# Tuning a nanobody against an ammonia monooxygenase

A histidine sits in a loop near the C-terminal end of the target, between a cysteine and a glutamine. The site around it also takes in a short helix, a tyrosine on a strand and a loop phenylalanine. The target is ammonia monooxygenase from Chromatiaceae, possibly just one domain of it, and the binder is a 124-residue nanobody (VHH). All structures and binding effects here are inferred by computation, and none is measured.

Target sequence: MGSSVIATCSACGYQSEPLMIGGGMADFHALCAFPAYCAKGNHLLTINLFDDPCRCRTHRAVALPYNDPALVGEAGRNIVVSWNFDNRTAILTDGRYFCPACHQNTLSFADYGLMWD

Starting nanobody: QVQLQESGGGLVQAGGSLKLSCTASGLVSSIYTMGWFRQIARKKREFVASIILINGITNYLDSVKGRFIISRDDAKNTLYLQMNSLKPEDTAVYYCAASKRIGGFKEEKDYDYWGQGTQVTVSS

Structure prediction before any mutation:
């Protein structure tokens, strides 16, 4: 059962579409959806953490998952999502992250409340 | 573990130009953002310009926008600041800075590594 988040920038008002996180019941061995940044295209997208490296298909470039330290401005105190996959754990917190619209560390993730398979 | 060395400072008349260089060495692959700050006598360091290295997105202090151009040569691990239409108020020690994070950073605390600075003096 996957979850969902939404990304919102407190400085510029950027807001993502709802972002699917994790894997569904049938695909959890092969799918862990997670937000990432495509620097070549300067945009947020969803990638599969089982891919190595994660890629932006539109720009044919490596994408950085949002738990990469380069995108973390300030760590949060609380976990928003946590997914175990392939003996690893992917976490987003209520901290501050890089915003693709204004390029400041003012992006936050919040639970959207939609579950998916 | 990253060292930054500035060069290109000097004395120039108002209206003139200078180009500053900053060569990065050490673990340069850990750097995502570079920038220039300046310190005018007896004041705090002031942000001048920054560039996100992976995609070339730039940010400038308003008073230098249109006159200063930040750029880089990735093959040489060198950051540049082209300073045109120089004014006496641009007189300062200019510092190169680098960050392990991606962002259009304007604060000293956002940068992890600093050079020793190079003096730019603009005469009337």
């Amino acid at each position: 059962m996957g979850s969902s988040v939404i990304a919102t920038c407190s400085a510029c008002g950027y807001q993502s579409e709802p972002l699917m996180i994790g894997g569904g019941m049938a695909d959890f061995h092969a799918l862990c959806a997670f937000p990432a940044y495509c620097a070549k295209g300067n945009h947020l997208l969803t990638i599969n953490l089982f891919d190595d490296p994660c890629r932006c298909r539109t720009h044919r470039a490596v994408a950085l998952p949002y738990n990469d330290p380069a995108l973390v401005g300030e760590a949060g105190r609380n976990i928003v999502v946590s997914w175990n996959f392939d003996n690893r754990t992917a976490i987003l917190t209520d901290g501050r992250y890089f915003c693709p619209a204004c390029h400041q560390n003012t992006l936050s993730f919040a639970d959207y409340g939609l579950m998916w398979d | 573990q990253v060292q930054l060395q500035e060069s290109g400072g000097g004395l120039v008349q108002a209206g003139g130009s200078l180009k500053l260089s900053c060569t990065a060495s050490g673990l340069v692959s850990s750097i995502y953002t570079m920038g220039w700050f300046r310190q005018i006598a007896r004041k705090k360091r002031e942000f001048v310009a920054s560039i996100i290295l992976i995609n070339g997105i730039t940010n400038y202090l308003d008073s230098v926008k249109g006159r200063f151009i930040i750029s880089r040569d990735d093959a040489k691990n060198t950051l540049y600041l082209q300073m045109n239409s120089l004014k006496p108020e641009d007189t300062a020690v200019y510092y190169c800075a680098a960050s392990k994070r991606i962002g259009g950073f304007k604060e000293e605390k956002d940068y992890d590594y600093w050079g020793q600075g190079t003096q730019v003096t603009v005469s009337s």

Numbering runs sequentially along each chain and follows no antibody scheme. In the starting model, CDR1 meets target A70 through Y32. CDR2 lays I52 against target F98 and H103, I54 against A39, and I57 against N42 and H103, while its N55 hydrogen-bonds to target Y37 and the backbone of A39. In CDR3, I102 rests against target A70, L71 and F98, and F105 against target N105. Binder I102 and G104 also form backbone-to-backbone hydrogen bonds with target A70 and H103, respectively.

Each round makes one mutation in the current lead, the best design so far.

## Round 1: I31→Y

Judged against the starting design, I31→Y in CDR1 confers improved predicted binding. The isoleucine makes no lasting contact with the target, whereas the longer tyrosine reaches target L64. An aromatic face against a leucine buries nonpolar surface, a plausible source of the gain.

The rest of the interface adjusts too. Binder R101 gains a hydrogen bond to the backbone of target G73, and the I102 backbone gains one to target N105. Binder Y32 leaves A70, I57 leaves N42, and N55 loses its bond to the A39 backbone. The Y31 design becomes the current lead.

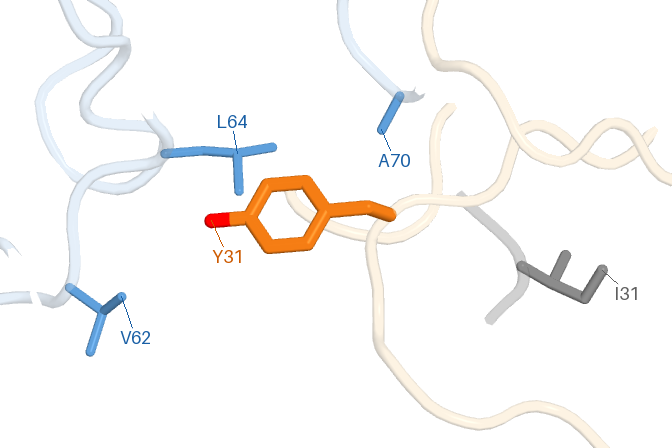
I31→Y near target V62, L64 and A70, with the old binder laid onto the new pose; the old side chain is gray, the new one orange and target residues blue. Here and below, any dashes link polar atoms that lie close in one sampled model; the text follows the consensus of the predictions, so the two can differ.

## Round 2: Y31→H

Introducing Y31→H lowers the predicted affinity. Histidine is aromatic but smaller and more polar, and it does not hold the contact with target L64. The interface largely reverts to its starting pattern: the three contacts given up in round 1 return, the new hydrogen bonds to target G73 and N105 go, and binder I102 comes away from target Y37. A ring alone is apparently not enough here, so Y31 stays.

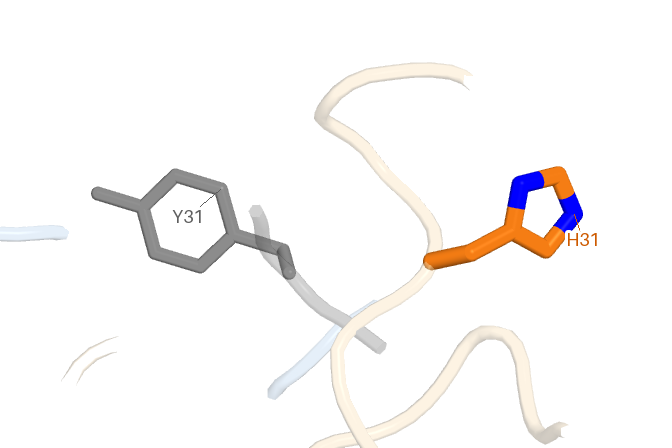
Y31→H, with the old binder laid onto the new pose and no target residue near enough to draw.

## Round 3: F105→L

Scoring F105→L in CDR3 suggests better binding. The phenylalanine lies against target N105, while the leucine only grazes it, and nothing else changes, so the contacts do not explain the gain. Possibly a large ring is an awkward neighbour for this polar loop residue. L105 joins Y31 in the current lead.

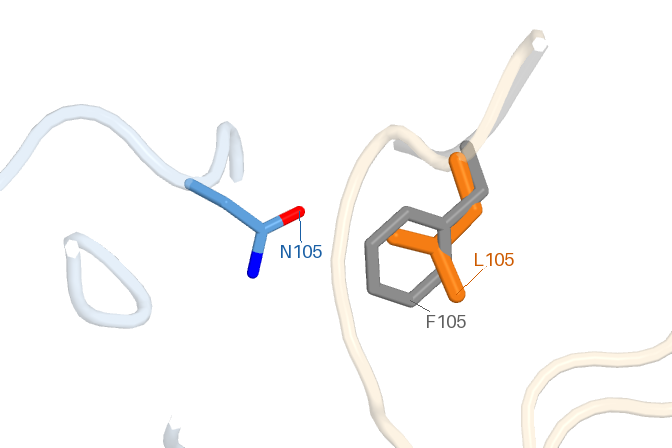
F105→L beside target N105.

## Round 4: L105→T

The model suggests that L105→T leaves affinity lower than before. The shorter threonine loses even the light touch on target N105, and the backbone hydrogen bond to that asparagine moves from binder I102 to G103. Threonine branches at its β-carbon, close to the main chain, which may disturb the shape of CDR3. L105 is kept.

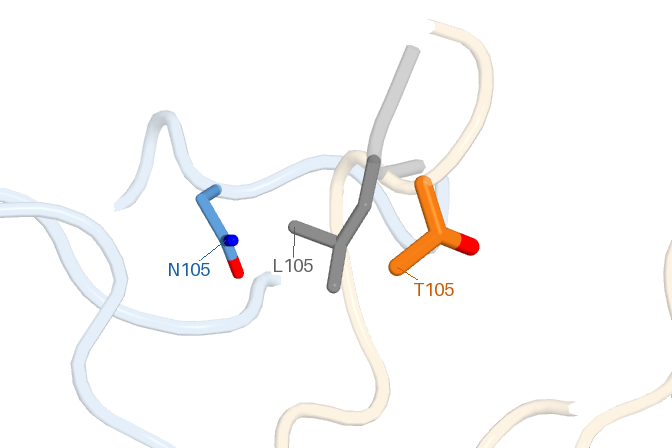
L105→T beside target N105.

## Round 5: I102→L

With I102→L introduced in CDR3, the predicted verdict is essentially no change. The isoleucine sits among target Y37, L71 and F98, with its backbone hydrogen-bonded to A70 and N105. Leucine keeps both bonds and the packing against L71 and F98 but loses Y37, and binder R101 slips off target A70. This hydrophobic patch seems to tolerate a different branching pattern. With nothing gained, the current lead retains I102.

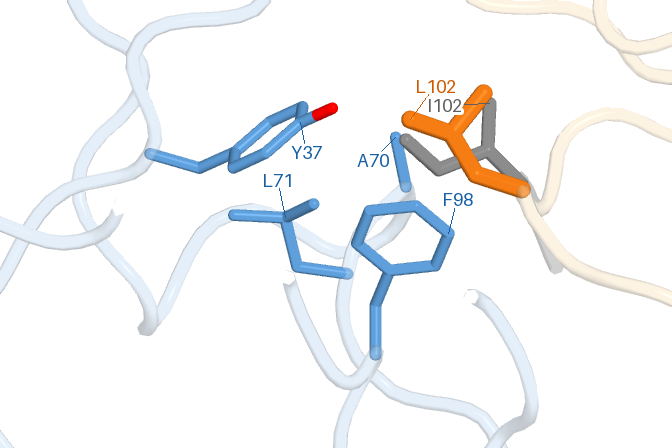
I102→L among target Y37, A70, L71 and F98.

## Round 6: L105→I

Scored L105→I. Predicted verdict: loss. Both isomers just brush target N105, so the contacts offer no explanation. Isoleucine does share threonine's β-branch, and since both fare worse than leucine, the cost may lie in the binder's own loop conformation. L105 stays.

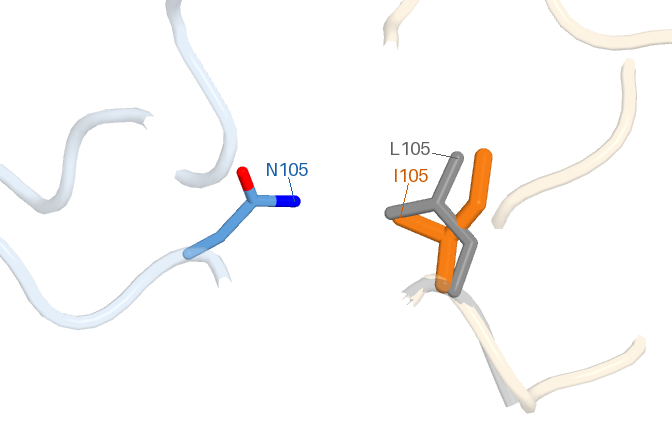
L105→I beside target N105.

## Round 7: K100→L

Judged against the current lead, K100→L in CDR3 confers diminished predicted binding. Either side chain makes only glancing contact with target A70, and the changes appear elsewhere. Binder Y31 gives up target L64, Y32 settles against L64 and A70, N55 regains the A39 backbone, and I102 loses its bond to target N105. Replacing a charged residue with a hydrophobic one here may shift how CDR1 and CDR3 sit together. K100 is kept.

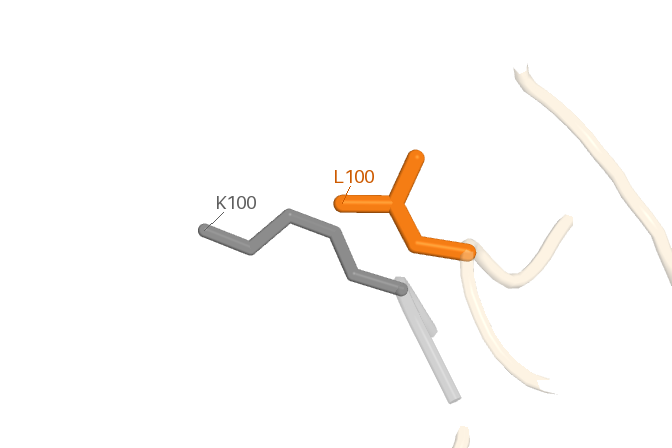
K100→L, with no target residue near enough to draw.

## Round 8: I52→Y

Introducing I52→Y in CDR2 sharply lowers the predicted affinity. In the current lead, the isoleucine rests against target F98. Tyrosine trades that for packing and a hydrogen bond with target H103.

Binder Y31 gains contacts with target Y37 and A39, and N55 bonds to the A39 backbone. However, N55 and I102 both lose target Y37, and R101 loses G73. The bulky ring probably forces the nanobody to reseat, at a cost that its new hydrogen bond cannot repay. I52 remains.

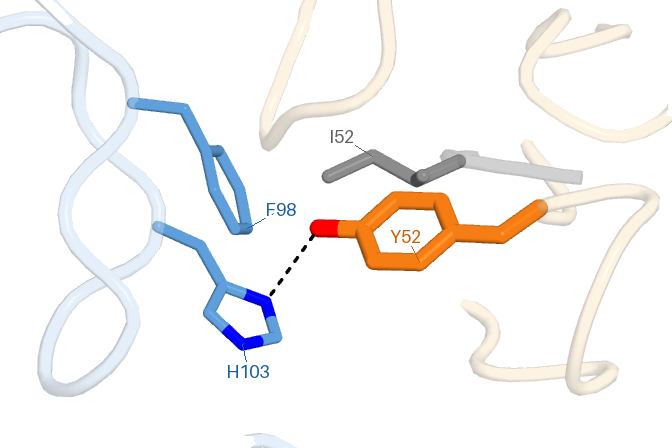
I52→Y next to target F98 and H103.

## Round 9: I102→F

Scoring I102→F suggests poorer binding. The phenylalanine preserves both backbone hydrogen bonds and the contacts with target Y37 and F98, but it exchanges L71 for L64. Binder N55 also picks up the backbone of target A39. Little is lost outright, so the likelier problem is shape: a rigid, flat ring may fit this patch less well than an aliphatic chain. I102 is retained.

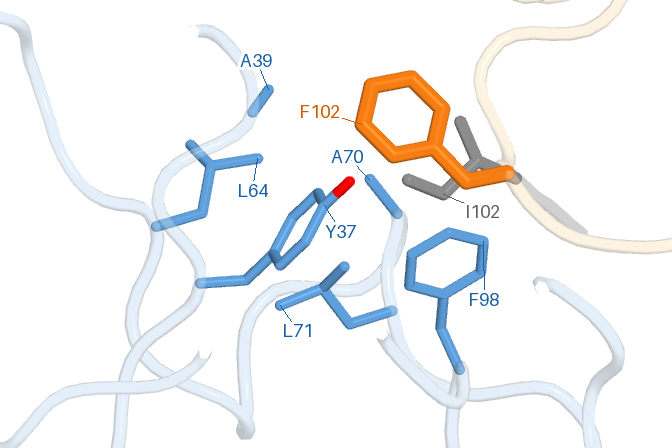
I102→F among target Y37, A39, L64, A70, L71 and F98.

## Round 10: I102→M

The model suggests that I102→M leaves affinity about where it was. Methionine keeps target Y37, F98 and both backbone bonds, but loses L71, and binder R101 again comes off target A70. Because methionine gives up L71 at no clear cost, that loss alone is unlikely to explain the phenylalanine result. The ring's bulk or rigidity remains the better guess. The current lead is unchanged.

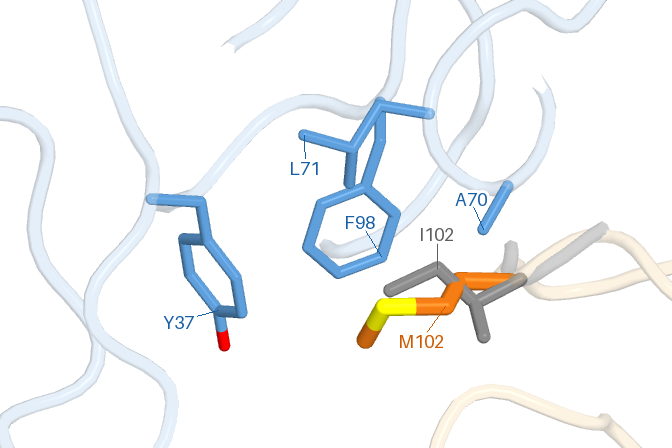
I102→M among target Y37, A70, L71 and F98.

## Round 11: K100→R

If K100→R is introduced, the expected verdict is no real change. Arginine skims target A70 as lysine does, and the other contacts hold. Taken with round 7, this suggests that the position prefers a long, positively charged side chain, although neither residue forms a salt bridge with the target. K100 stays.

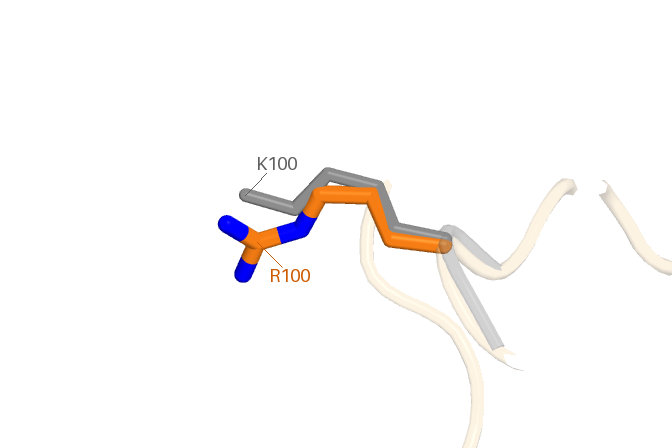
K100→R, with no target residue close enough to be shown.

## Round 12: Y31→P

Scored Y31→P. Predicted verdict: loss. Proline is short, constrains the backbone and has no stable contact with the target. Neighbouring binder Y32 takes over target L64 and also meets A70, while N55 regains the A39 backbone and I102 loses its bond to target N105. As in round 7, Y32 appears to be a poor stand-in at L64. Y31 is kept.

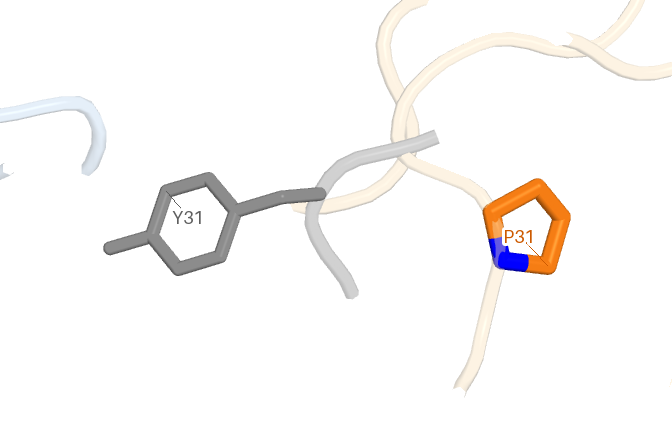
Y31→P, with the old binder laid onto the new pose and no target residue within drawing range.

## Round 13: Y31→H

Judged against the current lead, which now carries L105, Y31→H confers greatly diminished predicted binding. Histidine once more fails to hold target L64. Binder Y32 returns to target A70, and the I102 backbone loses target N105. The direction matches round 2, though the contacts do not show why the drop is larger. Y31 remains the only residue tried here that engages L64, and it stays.

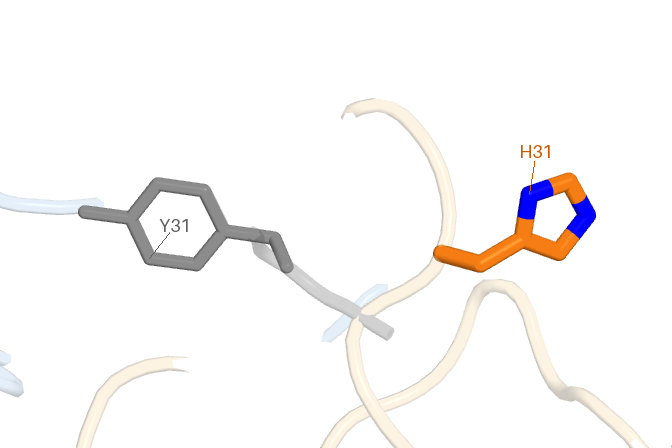
Y31→H in the L105 background, with the old binder laid onto the new pose and no target residue near enough to draw.

## Round 14: I57→L

Introducing I57→L in CDR2 lowers the computed affinity. Both side chains lie against target H103, but with leucine, binder I52 loses target F98 and R101 loses target A70. The R101 contact also goes in two neutral rounds, which makes the I52 loss the likelier cause. Isoleucine's shape may help hold its CDR2 neighbour in place. I57 is retained.

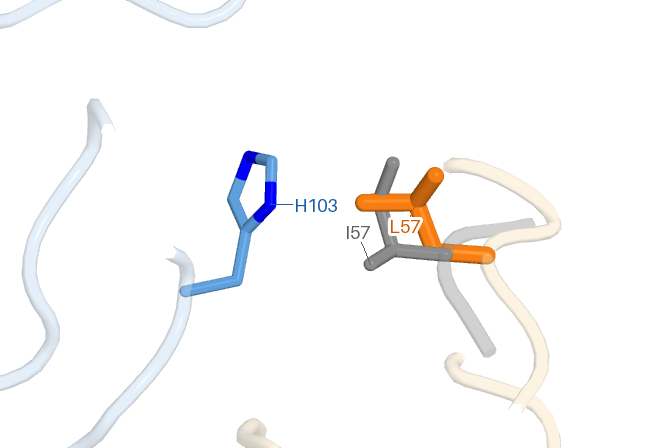
I57→L against target H103.

## Round 15: G104→K

Scoring G104→K in CDR3 suggests better binding. In the current lead, glycine contributes only backbone hydrogen bonds, to target H103 and N105. Lysine keeps the H103 bond and adds side-chain packing against that histidine, while the N105 bond and the contact of binder R101 with target A70 drop out. No salt bridge appears, so the gain plausibly comes from lysine's hydrocarbon stretch covering the histidine. K104 enters the current lead.

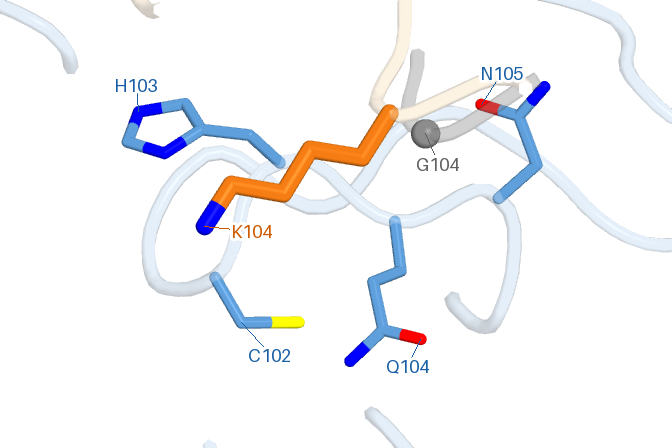
G104→K beside target C102, H103, Q104 and N105.

## The resulting design

The best design carries I31→Y, F105→L and G104→K. It is predicted to bind far better than the start, and its interface is modelled with confidence.

Final sequence: QVQLQESGGGLVQAGGSLKLSCTASGLVSSYYTMGWFRQIARKKREFVASIILINGITNYLDSVKGRFIISRDDAKNTLYLQMNSLKPEDTAVYYCAASKRIGKLKEEKDYDYWGQGTQVTVSS

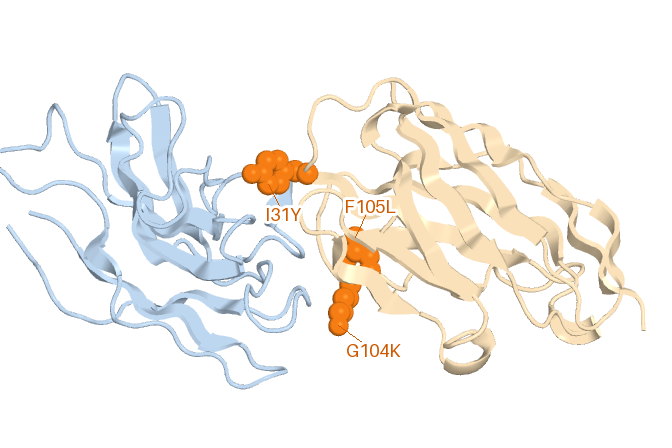
The whole final complex, with the target pale blue, the binder pale orange and the side chains that differ from the start as orange spheres.

## What this target wants from a binder

The predictions favor a largely nonpolar interface pinned by hydrogen bonds to the target's backbone. Binder position 102 bonds to target A70 and covers the patch around Y37, L71 and F98, where isoleucine, leucine and methionine do about equally well. Position 104 bonds to target H103 and does better with lysine lying along the histidine than with glycine. Position 31 needs to reach target L64, which tyrosine manages and isoleucine, histidine and proline do not.

Binder I54 against target A39, N55 bonded to Y37, and R101 against V72 and bonded to G73 complete the modelled interface, though none is tested by mutation. The predictions also favor keeping isoleucine at binder positions 52 and 57, lysine or arginine at 100, and leucine at 105. They argue against aromatic rings at 52, 102 and 105, β-branched residues at 105, and leucine at 57 or 100.